User: The target is glutathione S-transferase GST-6.0 from Pseudomonadota.

Target sequence: MIFYDCSTAPSPRRARMFLAEKGLTPETHDISIAKDEQLGDAFRKVNPRATLPVLITNAGTTLTENLAIAMYLEDMHPEPPLIGTTPDERAEILQWNAICESQGATAVAEVLRNTNPHLKDRAIPGPANFKQIPQLAERGRVRVTLFKEMLEQRLDNSAYLAGDMFTFADISAFVFSDFARVIKMGVTEDTPNMLRWYEAIKARPSALI

Starting binder: MEETEEERRRRRLGQFDPEEVDELVEMALTFILEEYNGGSGRPFTKEETEEMRKEFYEQFESEEDNEDFFSR

A model of the two together, with the target as the first chain:
């Protein structure tokens, strides 16, 4: 099993945390996005889309999405369980993961895309040139606040996002909440239940690598 | 890990630690580069990438509010 990582990027961190929580230490290749190594011929043979993370299974299957990697690892190494042990538990964990992806990560991206001076005519990735819309940065900050309030409300009556156990949903929410620091919207005492949860996850060995 | 006196001082002043600034810059930069350089649009040049890096350092080392900095 071979893992392709970028230690500075938020997306591979979810897979890296998942591997660490399973006690797995695959052969790991650190790919520098800052040096465009993901665009090189060697890596594009591994993943033509040039994205990270990537997991190559022992059977030689290439997995390029965090959810697919997590599901594969859960099936191959069921202990400790991170995606539930029953259909209902799994469904709730996957539901929370999807909510965090749609409402957390995209909100931070909206701020960055509409504020960075080098994106002034490139506010959306791709071949078309879009001007920045400053009001979308304002909306993005409101969306991050709403995401935090949603987690705060959930964590008032639950130790973790999907219940009493740490899961893949918490990995996702933690990585996205921590990523909000890049827009100076990190977790604070304004959301005390979320802060308790965030600090508990931050202290886990898997979050420190 | 035990927090140093300088770390306590910076936290009281609302400033990021120097190591945290490095982390935040690289995290923000690699997010943008991954979205833009791996797609169908034109990749950033090395010069543009280094200018972006400098701007992120200015943002995270600044004592100004995010709103004031981003509205320049």
């Amino acid at each position: 099993m071979i893992f392709y990582d970028c230690s500075t990027a938020p997306s591979p961190r979810r897979a890296r945390m998942f591997l660490a929580e399973k006690g797995l230490t695959p052969e790991t290749h650190d790919i520098s996005i800052a040096k465009d190594e993901q665009l090189g011929d060697a890596f594009r043979k591994v993943n033509p889309r040039a994205t990270l993370p990537v997991l190559i299974t022992n059977a030689g299957t290439t997995l390029t999405e965090n959810l697919a990697i997590a599901m594969y690892l859960e099936d191959m190494h069921p202990e400790p369980p991170l995606i539930g042990t029953t259909p209902d538990e799994r469904a709730e964990i996957l539901q929370w993961n999807a909510i965090c992806e749609s409402q957390g990560a995209t909100a931070v991206a909206e701020v960055l895309r509409n504020t960075n001076p080098h994106l002034k005519d490139r506010a959306i990735p791709g071949p078309a040139n879009f001007k920045q819309i400053p009001q979308l940065a304002e909306r993005g900050r409101v969306r991050v606040t709403l995401f935090k309030e949603m987690l705060e409300q959930r964590l008032d009556n639950s130790a973790y996002l999907a219940g009493d156990m740490f899961t893949f949903a918490d990995i996702s929410a933690f990585v996205f909440s921590d990523f909000a620091r890049v827009i100076k919207m990190g977790v604070t005492e304004d959301t005390p239940n979320m802060l308790r949860w965030y600090e508990a996850i931050k202290a886990r060995p898997s979050a420190l690598i | 890990m035990e927090e140093t006196e300088e770390e306590r001082r910076r936290r009281r002043l609302g400033q990021f630690d120097p190591e945290e600034v490095d982390e935040l810059v690289e995290m923000a930069l690699t997010f943008i580069l991954e979205e833009y350089n791996g797609g169908s649009g034109r990749p950033f040049t090395k010069e543009e990438t280094e200018e972006m890096r400098k701007e992120f350092y200015e943002q995270f080392e600044s004592e100004e509010d995010n709103e004031d900095f981003f509205s320049r």

Every structure and outcome here is a computational prediction, unconfirmed by experiment.

What do the binder edits F60V and E64Y do? Phe60 rests on target Val182, and Glu64 grazes target Lys184.

Model: The variant ranks lower. Both new residues only brush target Lys184, and the smaller valine probably leaves Val182 less covered.

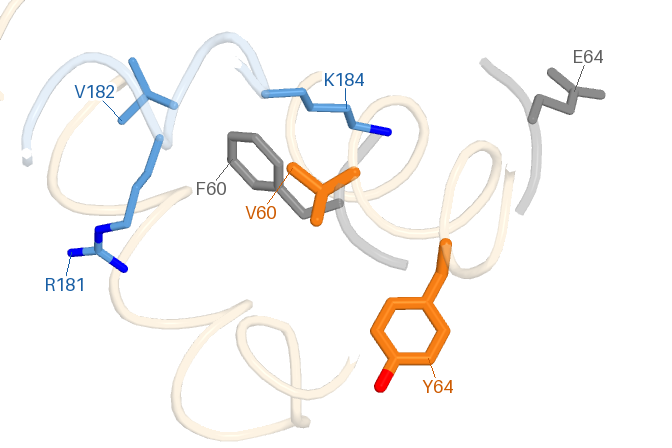
F60V and E64Y near target Arg181, Val182 and Lys184, with old side chains gray, new ones orange and target residues blue. In every panel, a dashed line is a polar contact in that particular model; the description keeps to bonds found in a majority of the models.

User: What about R53Q and E64D? Arg53 skims target Ala34, and Glu64 target Lys184.

Model: Predicted binding is essentially unchanged. Neither replacement keeps a steady contact, suggesting the originals contribute little.

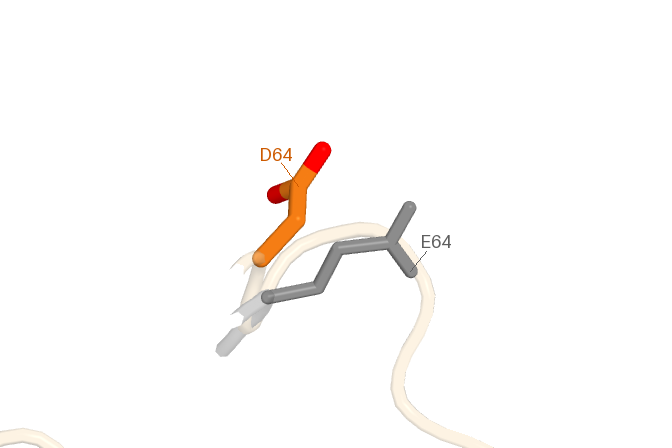
E64D, with no target residue close enough to draw.

User: And E51D with N66D? Glu51 lies against target His118, Asn66 against target Lys184.

Model: This ranks about level. Asp51 stays against His118, and Asp66 forms a salt bridge with Lys184, perhaps too exposed to help.

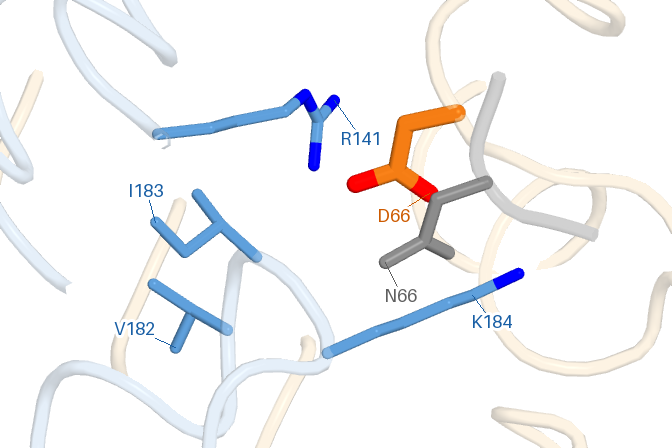
N66D beside target Arg141, Ile183 and Lys184.

User: How do I32Q and L33W fare? Ile32 meets target Leu119, and Leu33 meets target Ile33.

Model: The modelled interface deteriorates sharply. The binder cannot be placed reliably, so contacts offer no explanation. Lost hydrophobicity at 32 or added bulk at 33 could be responsible.

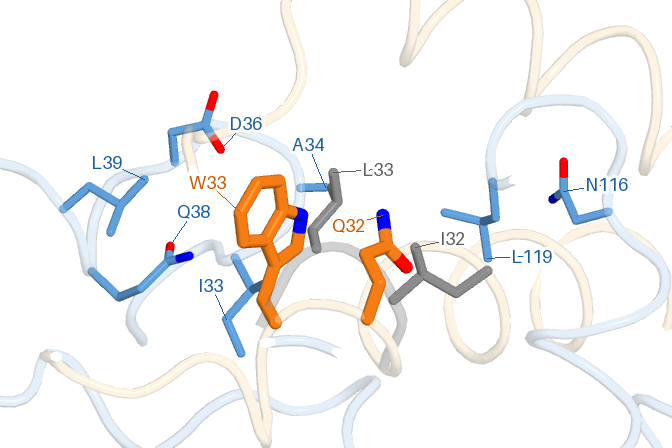
I32Q and L33W near target Ile33, Ala34 and Leu119.

User: Consider F31Y, L33R, E48Q and F60V. Phe31 contacts target Ala109, Leu112 and Phe179; Leu33, Glu48 and Phe60 touch target Ile33, His118 (faintly) and Val182, respectively.

Model: They rank far lower, and the binder's position is uncertain. Polar groups at hydrophobic contacts may be costly, but no edit is isolated.

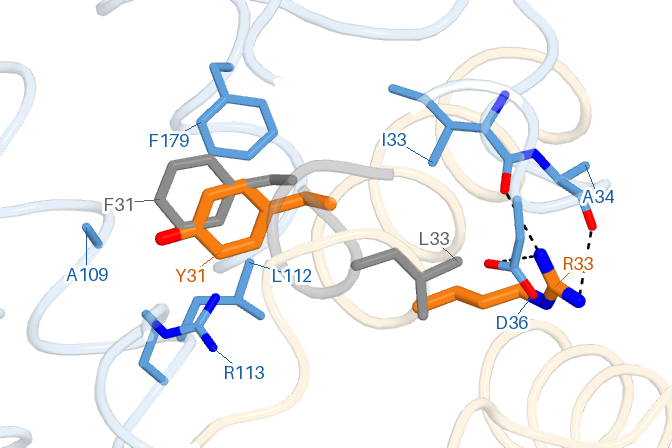
F31Y and L33R near target Ile33, Leu112 and Phe179.

User: What of F31W, E34Q, G39L and F70W? Phe31 occupies that same patch, Glu34 touches target Ile33 and hydrogen-bonds to target Leu52's backbone, and Gly39 and Phe70 lack steady contacts.

Model: Predicted affinity increases, and this becomes the parent sequence. Trp31 additionally reaches target Pro10, Gln34 keeps glutamate's contacts, Leu39 grazes the target's Pro125–Pro127 loop, and Trp70 settles on target Thr115 and Pro117. The larger rings plausibly bury more surface, though credit belongs to the set.

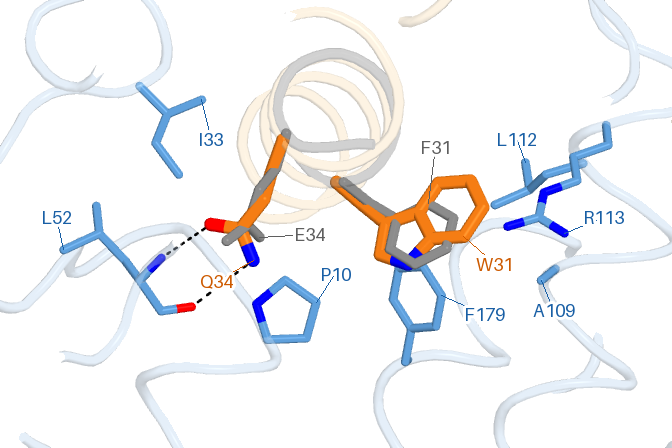
F31W and E34Q among target Pro10, Ile33, Leu52 and Phe179.

User: What happens with T30D and Q59L? Thr30 hydrogen-bonds to target Thr8's backbone and touches target Ala9 and Ile33. Gln59's backbone bonds to target Lys184.

Model: The modelled interface improves, so both edits join the parent sequence. Asp30 hydrogen-bonds to Thr8 itself, while Leu59 keeps the backbone bond and leans on Lys184, likely suiting its hydrocarbon stem. Binder Asn66 also gains a hydrogen bond to target Arg141.

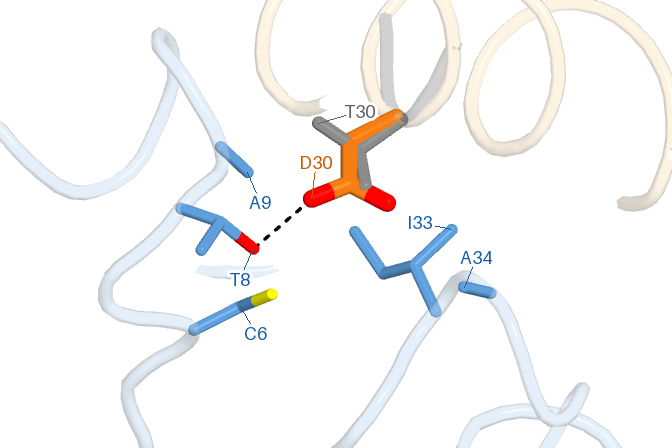
T30D beside target Thr8, Ala9 and Ile33.

User: And A28L, D30S, Q34N and Y36T? Ala28 touches target Val182, Asp30 target Thr8 and Ala9, and Gln34 target Ile33, Thr51 and Leu52. Tyr36 spans target Leu119 and Arg122–Pro125.

Model: Predicted binding hardly changes. Ser30 preserves aspartate's contacts, Asn34 loses Thr51, and Thr36 retains only Arg122. Leu28 adds target Leu112, possibly compensating.

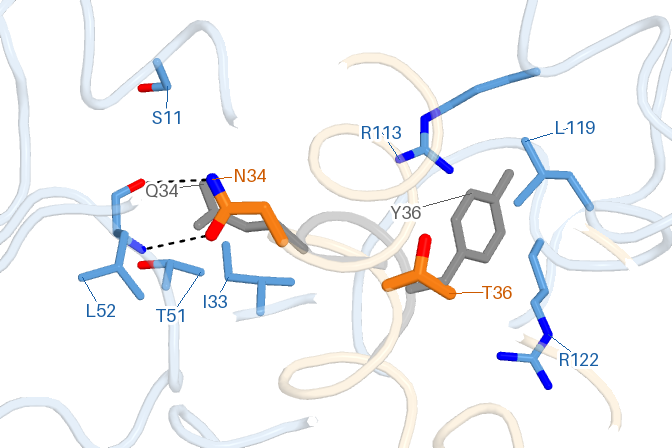
Y36T and Q34N near target Ile33, Thr51, Leu119 and Arg122.

User: How about M27I, D30E, S40H and R42N? Met27 covers target Pro10, Phe179 and Val182, and Asp30 bonds to target Thr8. Ser40 skims the target's Arg122–Asn129 loop, where Arg42 hydrogen-bonds extensively.

Model: Predicted affinity decreases steeply. Ile27 and Glu30 keep their partners, but His40 loses contact and Asn42 shifts to target Asp36. Releasing the loop is a plausible cause.

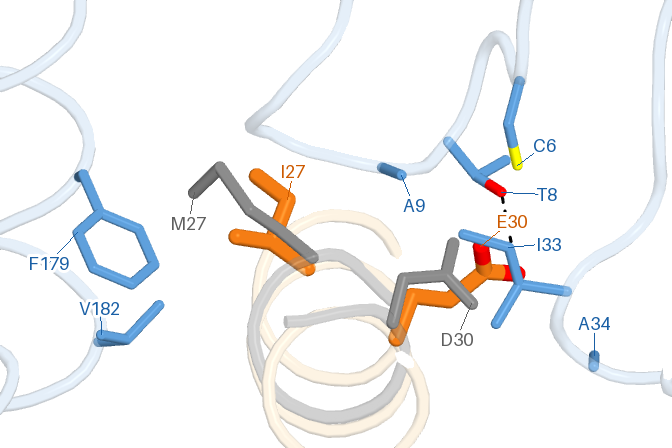
M27I and D30E near target Thr8, Phe179 and Val182.

User: What do A28L and Y36D give? Ala28 sits on target Val182, Tyr36 along target Leu119 and Arg122–Pro125.

Model: The ranking barely moves. Leu28 switches to target Leu112, and Asp36 forms salt bridges with target Arg113 and Arg122, which may offset the missing ring.

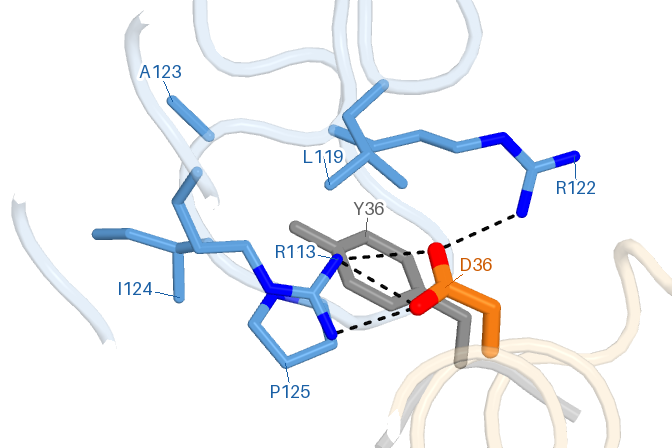
Y36D near target Arg113, Leu119 and Arg122.

User: Take L33V, R53P, N66Q and E67N. Leu33 touches target Ile33, Arg53 grazes target Ala34, Asn66 contacts target Arg141 and Ile183, and Glu67 lies against Arg141, near target Glu138.

Model: The combination is computed to be strongly unfavorable. Val33 touches Ile33 and Ala34, Gln66 moves to target Lys184, and Pro53 and Asn67 make no lasting contact. Proline may disrupt its helix, and losing Arg141 could add to the cost.

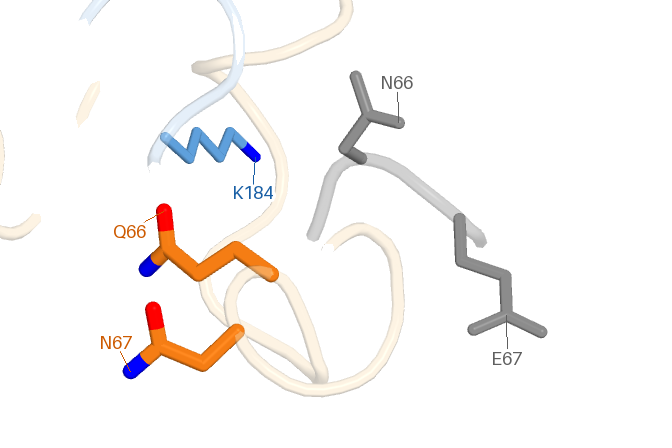
N66Q and E67N near target Lys184, with the old binder laid onto the new pose.

User: What about Y36R, N37S, E51P and N66D? Tyr36 lines the loop around target Arg122, while Asn37, Glu51 and Asn66 hydrogen-bond to target Asp36, His118 and Arg141, respectively.

Model: Predicted binding is reduced. Arg36 disengages, Ser37 merely brushes target Arg49, and Pro51 touches His118 without bonding, although Asp66 pairs with Arg141. Unlike threonine or aspartate, arginine at 36 may be repelled by the target's arginines, and proline may strain its helix.

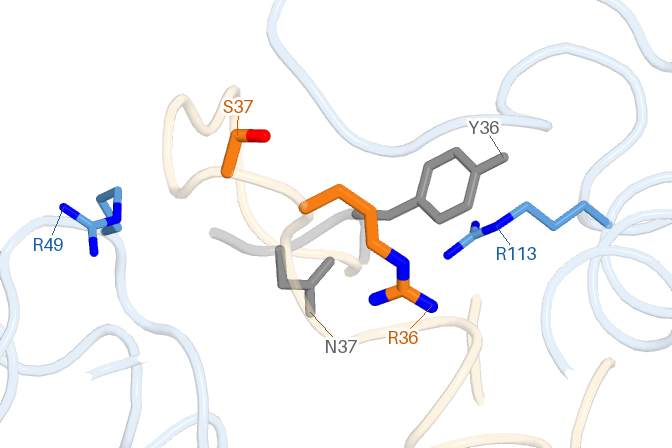
Y36R and N37S near target Arg49 and Arg113, with the old binder laid onto the new pose.

User: And E35M, L39W, F56G and L59K? Glu35 pairs with target Arg113, Leu39 rests on target Arg49, Phe56 skims target Leu112 and Asn116, and Leu59 holds target Lys184.

Model: These rank lower. Met35 trades the salt bridge for contact with target Pro125, Trp39 only grazes Arg49, and Gly56 loses contact. Lys59 stays on Lys184, but binder Ser62 and Glu64 lose their backbone bonds to it. The lost bonds and a helix-loosening glycine could each contribute.

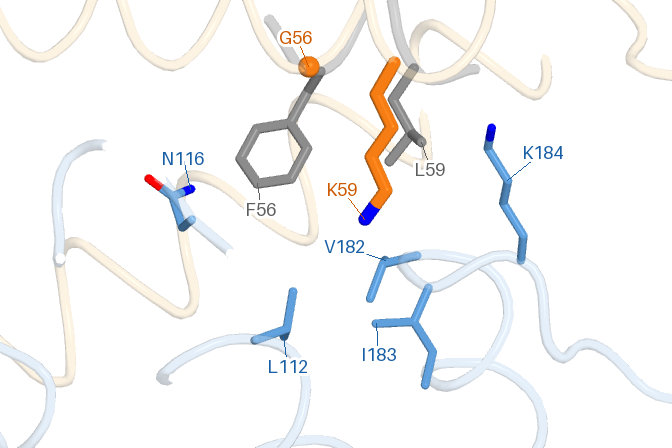
L59K and F56G near target Leu112, Asn116 and Lys184.

User: How do L24E and W31E fare? Leu24 touches target Arg181; Trp31 contacts target Pro10, Ala109, Leu112 and Phe179.

Model: The modelled interface deteriorates. Glu24 gains a salt bridge with Arg181, but Glu31 keeps only Leu112 and Phe179. A charge in that hydrophobic patch probably outweighs the gain.

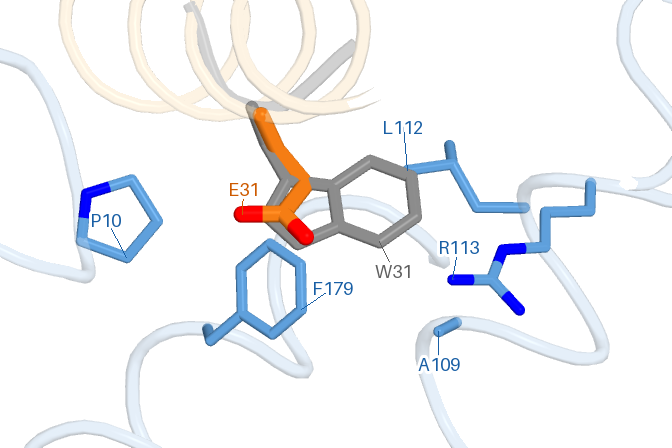
W31E among target Pro10, Ala109, Leu112 and Phe179.

User: What of L59I and E67K? Leu59 leans on and bonds to target Lys184; Glu67 sits against target Arg141, near target Glu138.

Model: Predicted affinity decreases. Ile59 keeps only its backbone bond, and Lys67 leaves the interface, perhaps repelled by Arg141. Binder Ser62, Glu64 and Asn66 also lose hydrogen bonds.

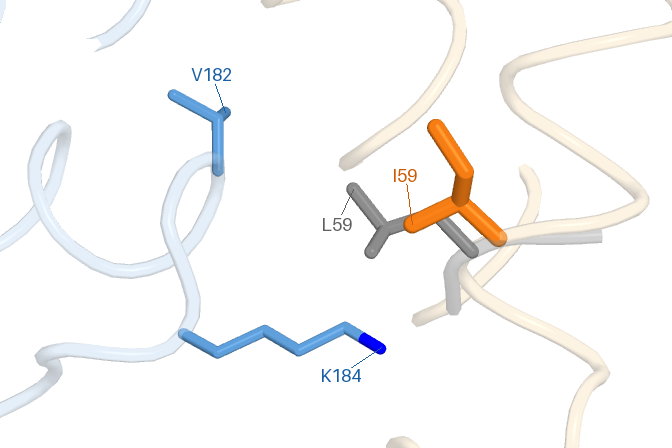
L59I beside target Val182 and Lys184.

User: Which design comes out best?

Model: The one carrying T30D, F31W, E34Q, G39L, Q59L and F70W. It ranks far higher than the start, with a confidently predicted interface.

Its sequence: MEETEEERRRRRLGQFDPEEVDELVEMALDWILQEYNGLSGRPFTKEETEEMRKEFYELFESEEDNEDFWSR

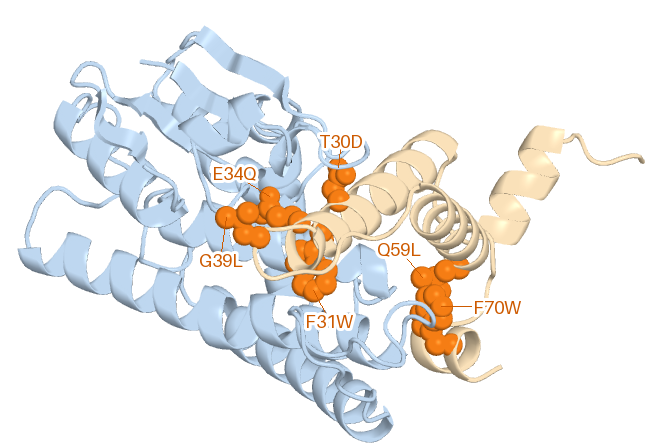
The final complex, target pale blue and binder pale orange, with changed side chains as orange spheres.

User: What does this target want from a binder?

Model: The predictions favor hydrophobic residues at binder positions 27, 31 and 60, especially tryptophan at 31, covering target Pro10, Leu112, Phe179 and Val182. They also favor Leu33 on target Ile33, Leu59 on target Lys184 and Trp70 on target Pro117.

Around these, the best design has a short hydrogen-bonding residue at 30 for target Thr8, Arg42 along the target's Arg122–Asn129 loop, and Glu20, Glu23 and Glu35 pairing with target Arg181 or Arg113. Position 36 accepts tyrosine, or threonine or aspartate alongside A28L.

Since edits come in groups, the cautions are tentative: the predictions disfavor charge at 31, replacing Leu33 or Arg42, shrinking Phe60, positive charges at 36 or 67, and proline or glycine within helices.